The target is a NifB/NifX family molybdenum-iron cluster-binding protein from Psychromonas.

Target sequence: MTLETQQLQIAFVSTDGLTVDGHFGSCEQFDIYTVDAQSYQKIGVREAKSGRGIEKNAIRAEIISDCHLMFCASIGGPAAARVIRTGIHPMKCKPLNNVYPTIEEQLQQLQQRIHSESLPPWLAKLTGQTETLSSRFDALA

Starting minibinder, 63 residues: SRYELLERIDRFFFRLFRRIYDLYEEEGLTDADDDNDDVPKTPTDALYQRALRLFEFFFWVLN

Computed backbone of the complex, before any changes:
Amino acid sequence: MTLETQQLQIAFVSTDGLTVDGHFGSCEQFDIYTVDAQSYQKIGVREAKSGRGIEKNAIRAEIISDCHLMFCASIGGPAAARVIRTGIHPMKCKPLNNVYPTIEEQLQQLQQRIHSESLPPWLAKLTGQTETLSSRFDALA
Amino acid sequence: SRYELLERIDRFFFRLFRRIYDLYEEEGLTDADDDNDDVPKTPTDALYQRALRLFEFFFWVLN
Repeated sequence: MTLETQQLQIAFVSTDGLTVDGHFGSCEQFDIYTVDAQSYQKIGVREAKSGRGIEKNAIRAEIISDCHLMFCASIGGPAAARVIRTGIHPMKCKPLNNVYPTIEEQLQQLQQRIHSESLPPWLAKLTGQTETLSSRFDALA
Repeated sequence: SRYELLERIDRFFFRLFRRIYDLYEEEGLTDADDDNDDVPKTPTDALYQRALRLFEFFFWVLN
């Protein structure tokens, strides 16, 4: 049986569980959702454990390593590079007049893209495959 | 085809982000630095900011 529905798993960096307003490096939690063309659901909240110094970014990236995208208000370059290497793409939300977008707004935009099949090829492939981004690119090298 | 073009752009971004990762690894990691978007501190930060903006255009506009 072939499933034609794309489903994405998304981590949100939020201080209140509603607004994408958090910093990856200092957030206390990740709010985890799934989204497809028909619905989105919160599937959990994961504690963003503080790592010791030089391993902090890797520890936080591993907590969300099953996600395809991570939405945040900010993330430092080195942390973003680690997150991307783990197979997750960070998406930054910009505030408008100091108002950050809501988690629901971002999920609705993604849902529209899944419905219209307007996702980048790498992301469309991941929703139908078991490979991570990093393992796939390593195999091509 | 349009899909093949998008695949080539897709691979370009993966190669670009891989290079940025390698540059940061050579420089060491900064765990507590949240402030890269407003004031780039190094040429690598500037490259990352440009790459991310281009990728967001690709993600939201070209697809």

Every structure and outcome here is a computer prediction, and none is an experimental measurement.

Design 1 is Asp34Glu + Asp37Lys + Phe59Leu. In the binder's loop, Asp34 grazes target His23 and Gly25, and Asp37 forms a salt bridge with target Lys92. On helix 2, Phe59 lies against target Leu69, Met91, Leu110, Pro120 and Leu123. Predicted affinity is compromised, and the starting binder remains the parent sequence. No reliable pose emerges, so new contacts cannot be assigned. Facing one lysine with another and shrinking a hydrophobic anchor are both plausible costs.

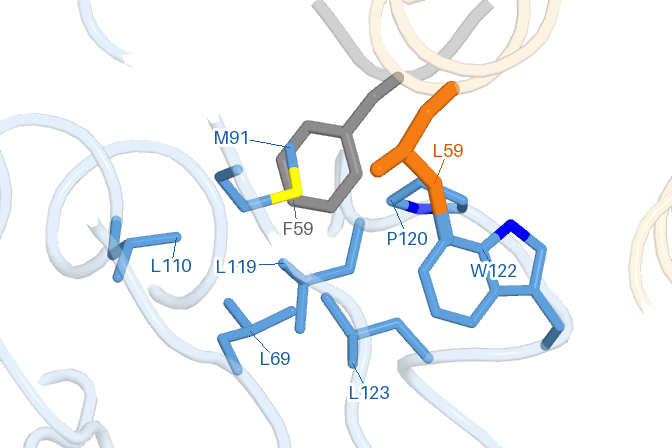
Phe59Leu near target Leu69, Met91 and Leu123, with the old side chain gray, the new one orange and target residues blue. Throughout, dashed lines are the polar contacts of just the one model drawn; only those that persist from model to model count as bonds in the text.

Design 2 is Glu56Gln, on helix 2, where the glutamate only brushes target Lys92. Versus the parent sequence, it is predicted to bind better and is carried forward. Gln56 rests on target Met91 and hydrogen-bonds to the Lys92 backbone, while binder Asp31 and Asp38 gain salt bridges to target Arg82 and Lys92. Glutamine may fit this target strand better than glutamate, but with the loop also shifting, no single contact can take the credit.

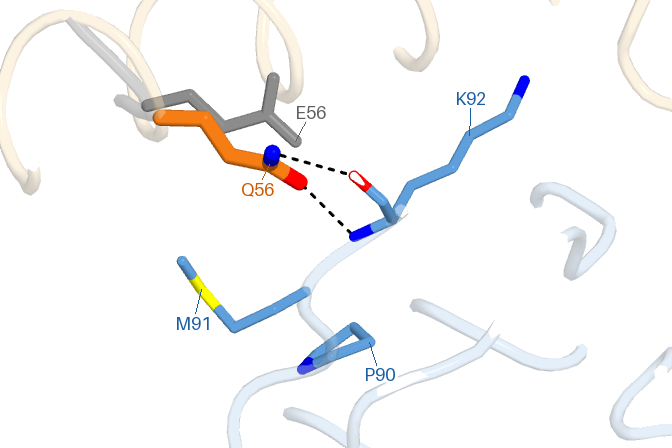
Glu56Gln beside target Pro90, Met91 and Lys92.

Design 3 is Tyr3Arg + Thr44Val + Asn63Gln. Tyr3, on helix 1, touches target Pro121, Thr44 on helix 2 has no stable partner, and the terminal Asn63 meets target Leu119 and Pro120. The variant is modelled to perform worse than the parent sequence and is dropped. Arg3 leaves the proline, Val44 stays unengaged, and Gln63 adds target Ser118. Lost ring-on-proline packing is a likely cause, though it is not tested alone.

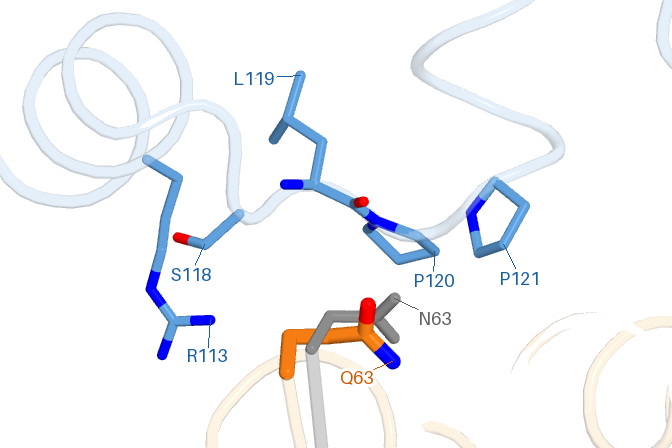
Asn63Gln with target Ser118, Leu119 and Pro120.

Design 4 is Phe55Trp, at a helix 2 position that contacts target His89 and Trp122. Computed affinity falls, so Phe55 stays. The indole keeps target His89 and reaches Ile84 but gives up Trp122, and binder Phe17 loses its own contact with His89. The larger ring probably disturbs a closely fitted aromatic cluster.

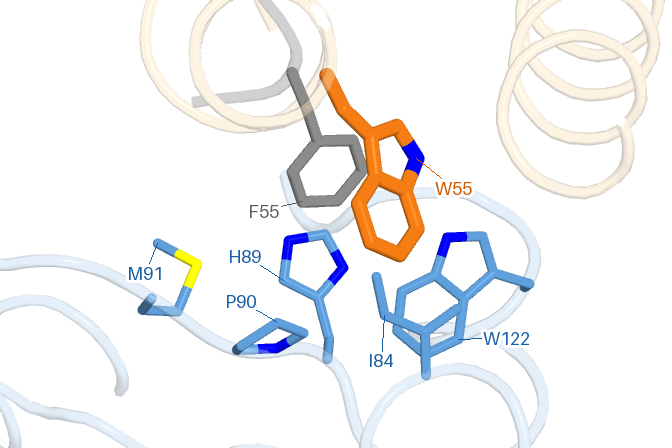
Phe55Trp among target Ile84, His89 and Trp122.

Design 5 is Asp33Glu, at a loop residue in marginal contact with target Lys56. It is predicted to bind as well as the parent sequence and is not adopted. Glu33 touches the lysine just as lightly, suggesting that extra reach adds little when the charge is unchanged.

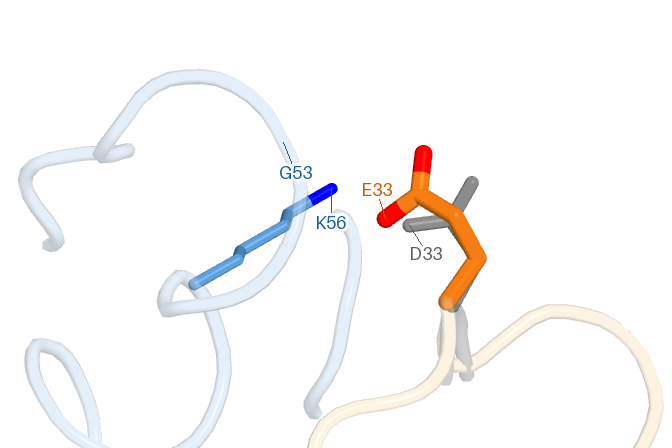
Asp33Glu near target Gly53 and Lys56.

Design 6 is Arg2Lys + Asp34Glu + Asp45Tyr. Arg2 makes no lasting target contact, Asp34 sits on target Gly25, and Asp45 on helix 2 skims target Pro78. Against the target, the variant is expected to perform far worse than the parent sequence, and it is discarded. Glu34 moves to target Gly77 and Pro78, Tyr45 grazes Gly77, and Lys2 remains free. Binder Glu7 and Asp10 lose target Pro121, and Asp10 loses its hydrogen bond to the target Trp122 backbone. A loosened helix 1 may explain the drop, but the responsible replacement is unclear.

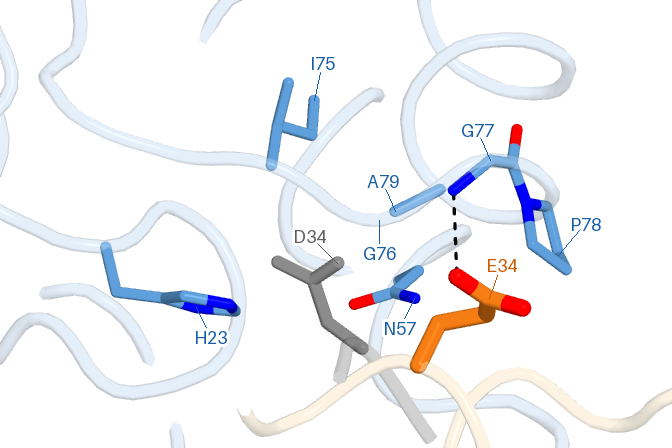
Asp34Glu with target His23, Gly77 and Pro78.

Design 7 is Thr30Leu, in the loop, where threonine makes glancing contact with target Asn57, Pro78 and Arg82. Predicted affinity improves, and Leu30 joins the parent sequence. The leucine settles against target Arg82, plausibly covering the nonpolar stem of that side chain. Elsewhere, binder Phe14 gains target Leu140, and binder Asp37 hydrogen-bonds to the target Ile75 backbone.

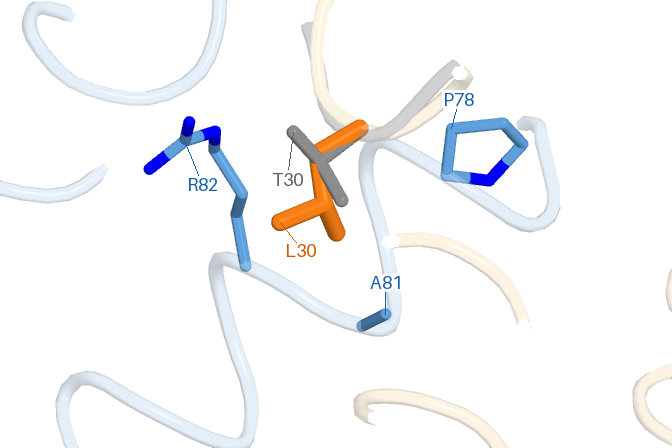
Thr30Leu beside target Pro78, Ala81 and Arg82.

Design 8 is Phe59Ile. The phenyl ring occupies a pocket of target Leu69, Met91, Leu110, Leu119, Pro120 and Leu123, and the residue's backbone hydrogen-bonds to target Arg113. Versus the parent sequence, modelled binding is worse, so Phe59 is retained. Ile59 touches only target Pro120 and Trp122, and the hydrogen bond disappears. A short, branched side chain apparently cannot reach the leucines lining the pocket.

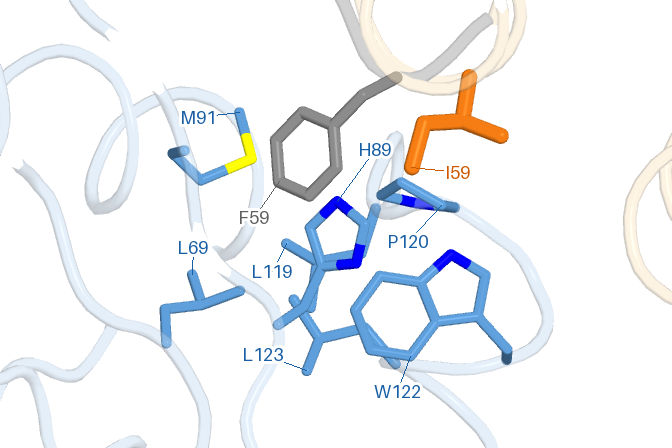
Phe59Ile with target Leu69, Met91, Pro120 and Trp122.

Design 9 is Phe14Tyr + Leu30Gln + Asp45Ser. Phe14, on helix 1, contacts target Trp122, Leu133, Arg136 and Leu140, Leu30 lies on target Arg82, and Asp45 brushes target Gly77 and Pro78. The variant is predicted to perform far worse than the parent sequence and is set aside. Tyr14 shifts to target Ile84 and His89, hydrogen-bonding to the histidine. Gln30 merely grazes target Asn57, and Ser45 has no steady partner. Added polarity at two hydrophobic contacts probably contributes, though their shares cannot be separated.

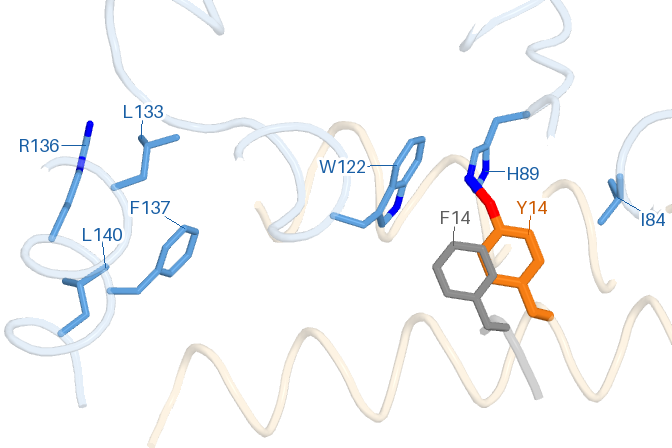
Phe14Tyr among target Ile84, His89, Trp122 and Leu140.

Design 10 is Leu52Met + Leu54Ala + Phe58Tyr, all on helix 2. Leu52 touches target Lys92, Leu54 has no consistent target contact, and Phe58 rests on target Pro120. Computed affinity improves, and all three are carried forward. Met52 spans target Pro90 and Lys92, Ala54 stays unengaged, and Tyr58 keeps Pro120. Binder Asp35 and Asp37 gain hydrogen bonds to target Ser74, while binder Tyr48 takes over from Asp37 at the target Ile75 backbone. The flexible methionine may fit this surface better, but the gain belongs to the set.

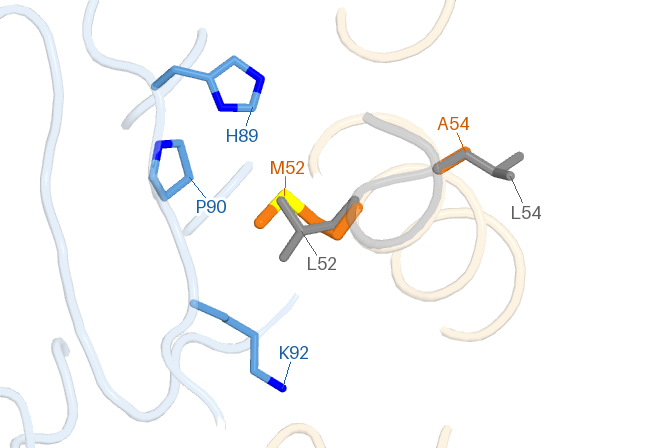
Leu52Met + Leu54Ala, shown with target His89, Pro90 and Lys92.

Design 11 is Asp37Val. This loop aspartate hydrogen-bonds to target Ser74, touches Ile75 and pairs with Lys92. Predicted binding matches that of the parent sequence, which is kept. Val37 lies against target Ile75 and Gly76 without either polar link. The new packing may compensate, or those links may be worth little in competition with water.

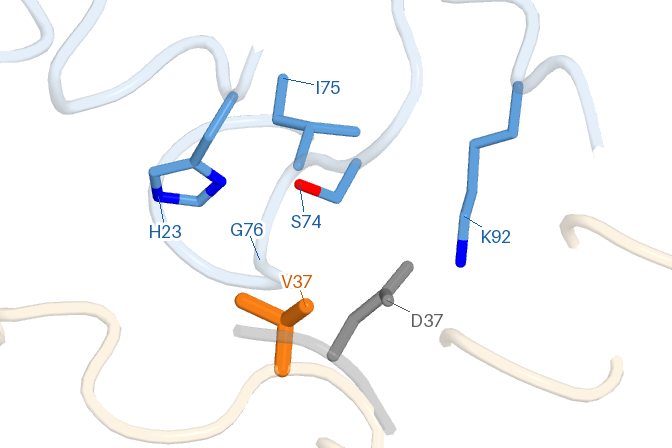
Asp37Val near target Ser74, Ile75, Gly76 and Lys92.

Design 12 is Tyr21Arg, on helix 1, where the ring lies across Ala81, Arg82 and Arg85 of a target helix. The variant is computed to perform worse than the parent sequence and is dropped. Arg21 keeps target Ala81 and Arg85 but loses Arg82, and the binder loop's hydrogen bonds to target Ser74 vanish. A positive charge is likely a poor substitute for a flat ring beside two arginines.

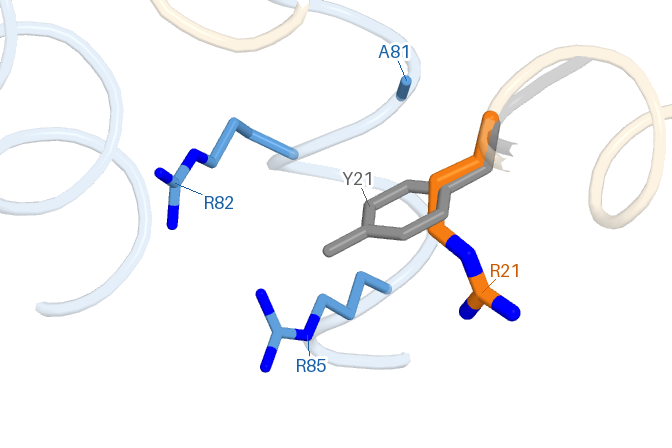
Tyr21Arg against target Ala81, Arg82 and Arg85.

Design 13 is Phe59Leu, this time alone, replacing the ring that fills the target's leucine-rich pocket. Predicted affinity is severely compromised, and Phe59 stays. Leu59 holds only target Met91 and Pro120, losing all four leucines and the hydrogen bond to Arg113. Together with the isoleucine result, this suggests that hydrophobicity is not enough and the pocket needs the ring's size and shape.

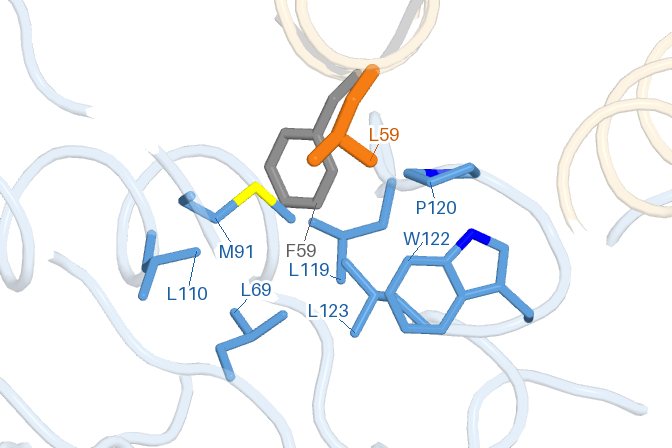
Phe59Leu with target Leu69, Met91, Leu110 and Pro120.

Design 14 is Leu6Pro + Ala32Gly + Gln56Met. Leu6, on helix 1, meets target Pro121, and Ala32 in the loop skims target Asn57 and Pro78. Gln56 contacts target Met91 and Lys92, hydrogen-bonding to the latter's backbone. Versus the parent sequence, the variant is expected to bind worse and is not kept. Pro6 and Met56 preserve the packing, but that hydrogen bond is gone, and Gly32 grazes only Asn57. Binder Tyr3 also leaves target Pro121. Proline may distort helix 1 and glycine may slacken the loop, though neither effect is isolated.

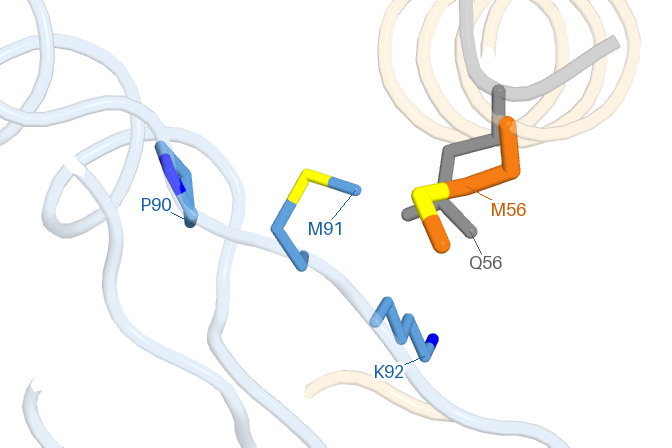
Gln56Met beside target Pro90, Met91 and Lys92.

Design 15 is Gln56Asp, changing the same glutamine on target Met91 and Lys92. The variant is modelled to perform on par with the parent sequence, so Gln56 remains. Asp56 only brushes Met91 and makes no hydrogen bond to Lys92. The contacts do not explain the tie, which suggests that neither that bond nor a neutral side chain is essential.

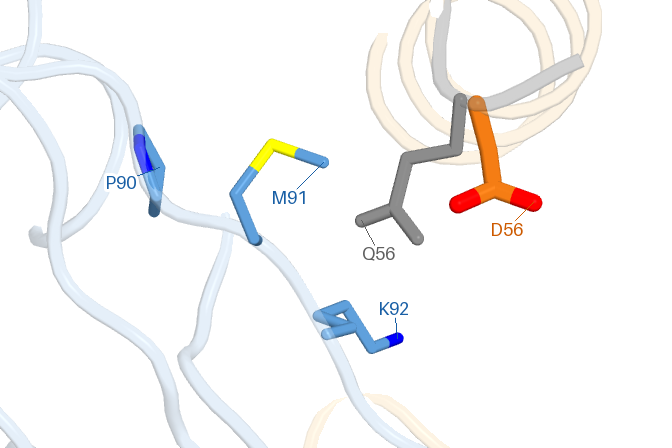
Gln56Asp beside target Pro90, Met91 and Lys92.

Design 16 is Trp60Tyr, near the end of helix 2, where the indole contacts target Phe71, Met91, Gln109 and Arg113. Predicted affinity is unaltered, and Trp60 is retained. Tyr60 keeps Met91 and the hydrogen bond from its own backbone to Arg113, while binder Phe59 loses target Leu69 and Leu110. A smaller aromatic seems sufficient, though the contacts do not show why the thinner packing is tolerated.

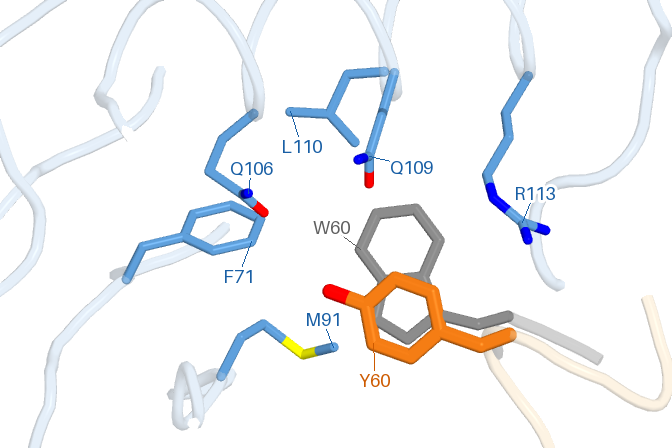
Trp60Tyr among target Phe71, Met91, Gln109 and Arg113.

The best overall is design 10, which differs from the start by Thr30Leu + Leu52Met + Leu54Ala + Glu56Gln + Phe58Tyr. It is predicted to bind far better than the starting binder, and its interface is modelled with confidence.

Final sequence: SRYELLERIDRFFFRLFRRIYDLYEEEGLLDADDDNDDVPKTPTDALYQRAMRAFQFYFWVLN

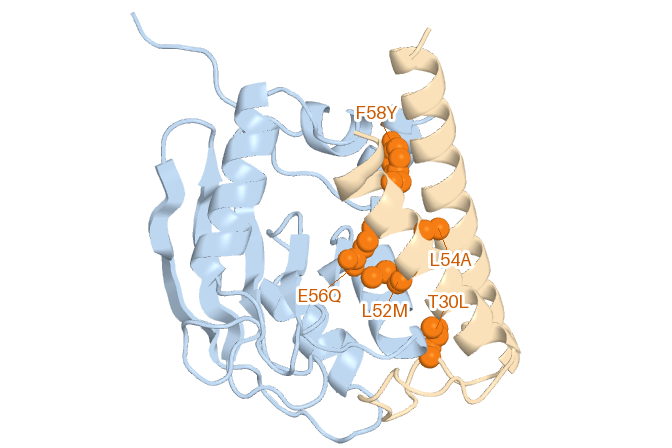
The final complex, with the target pale blue, the binder pale orange and side chains that differ from the start as orange spheres.

The predictions favor a binder anchored by well-fitted aromatic rings. Single replacements give the clearest support to Phe59 in the target's leucine-rich pocket, Phe55 against target His89 and Trp122, and Tyr21 beside target Arg82 and Arg85. They also favor leucine over threonine at binder position 30 and glutamine over glutamate at 56, where aspartate serves as well as glutamine. Grouped replacements lend weaker support to binder Tyr3 on target Pro121, binder Phe14 on target Trp122 and Leu140, and the binder combination of Met52, Ala54 and Tyr58.

The modelled binder tolerates glutamate at 33, valine at 37 and tyrosine at 60. The predictions argue against leucine or isoleucine at 59, a bulkier ring at 55 and arginine at 21, and less certainly against added polarity at 14 and 30 or proline within helix 1.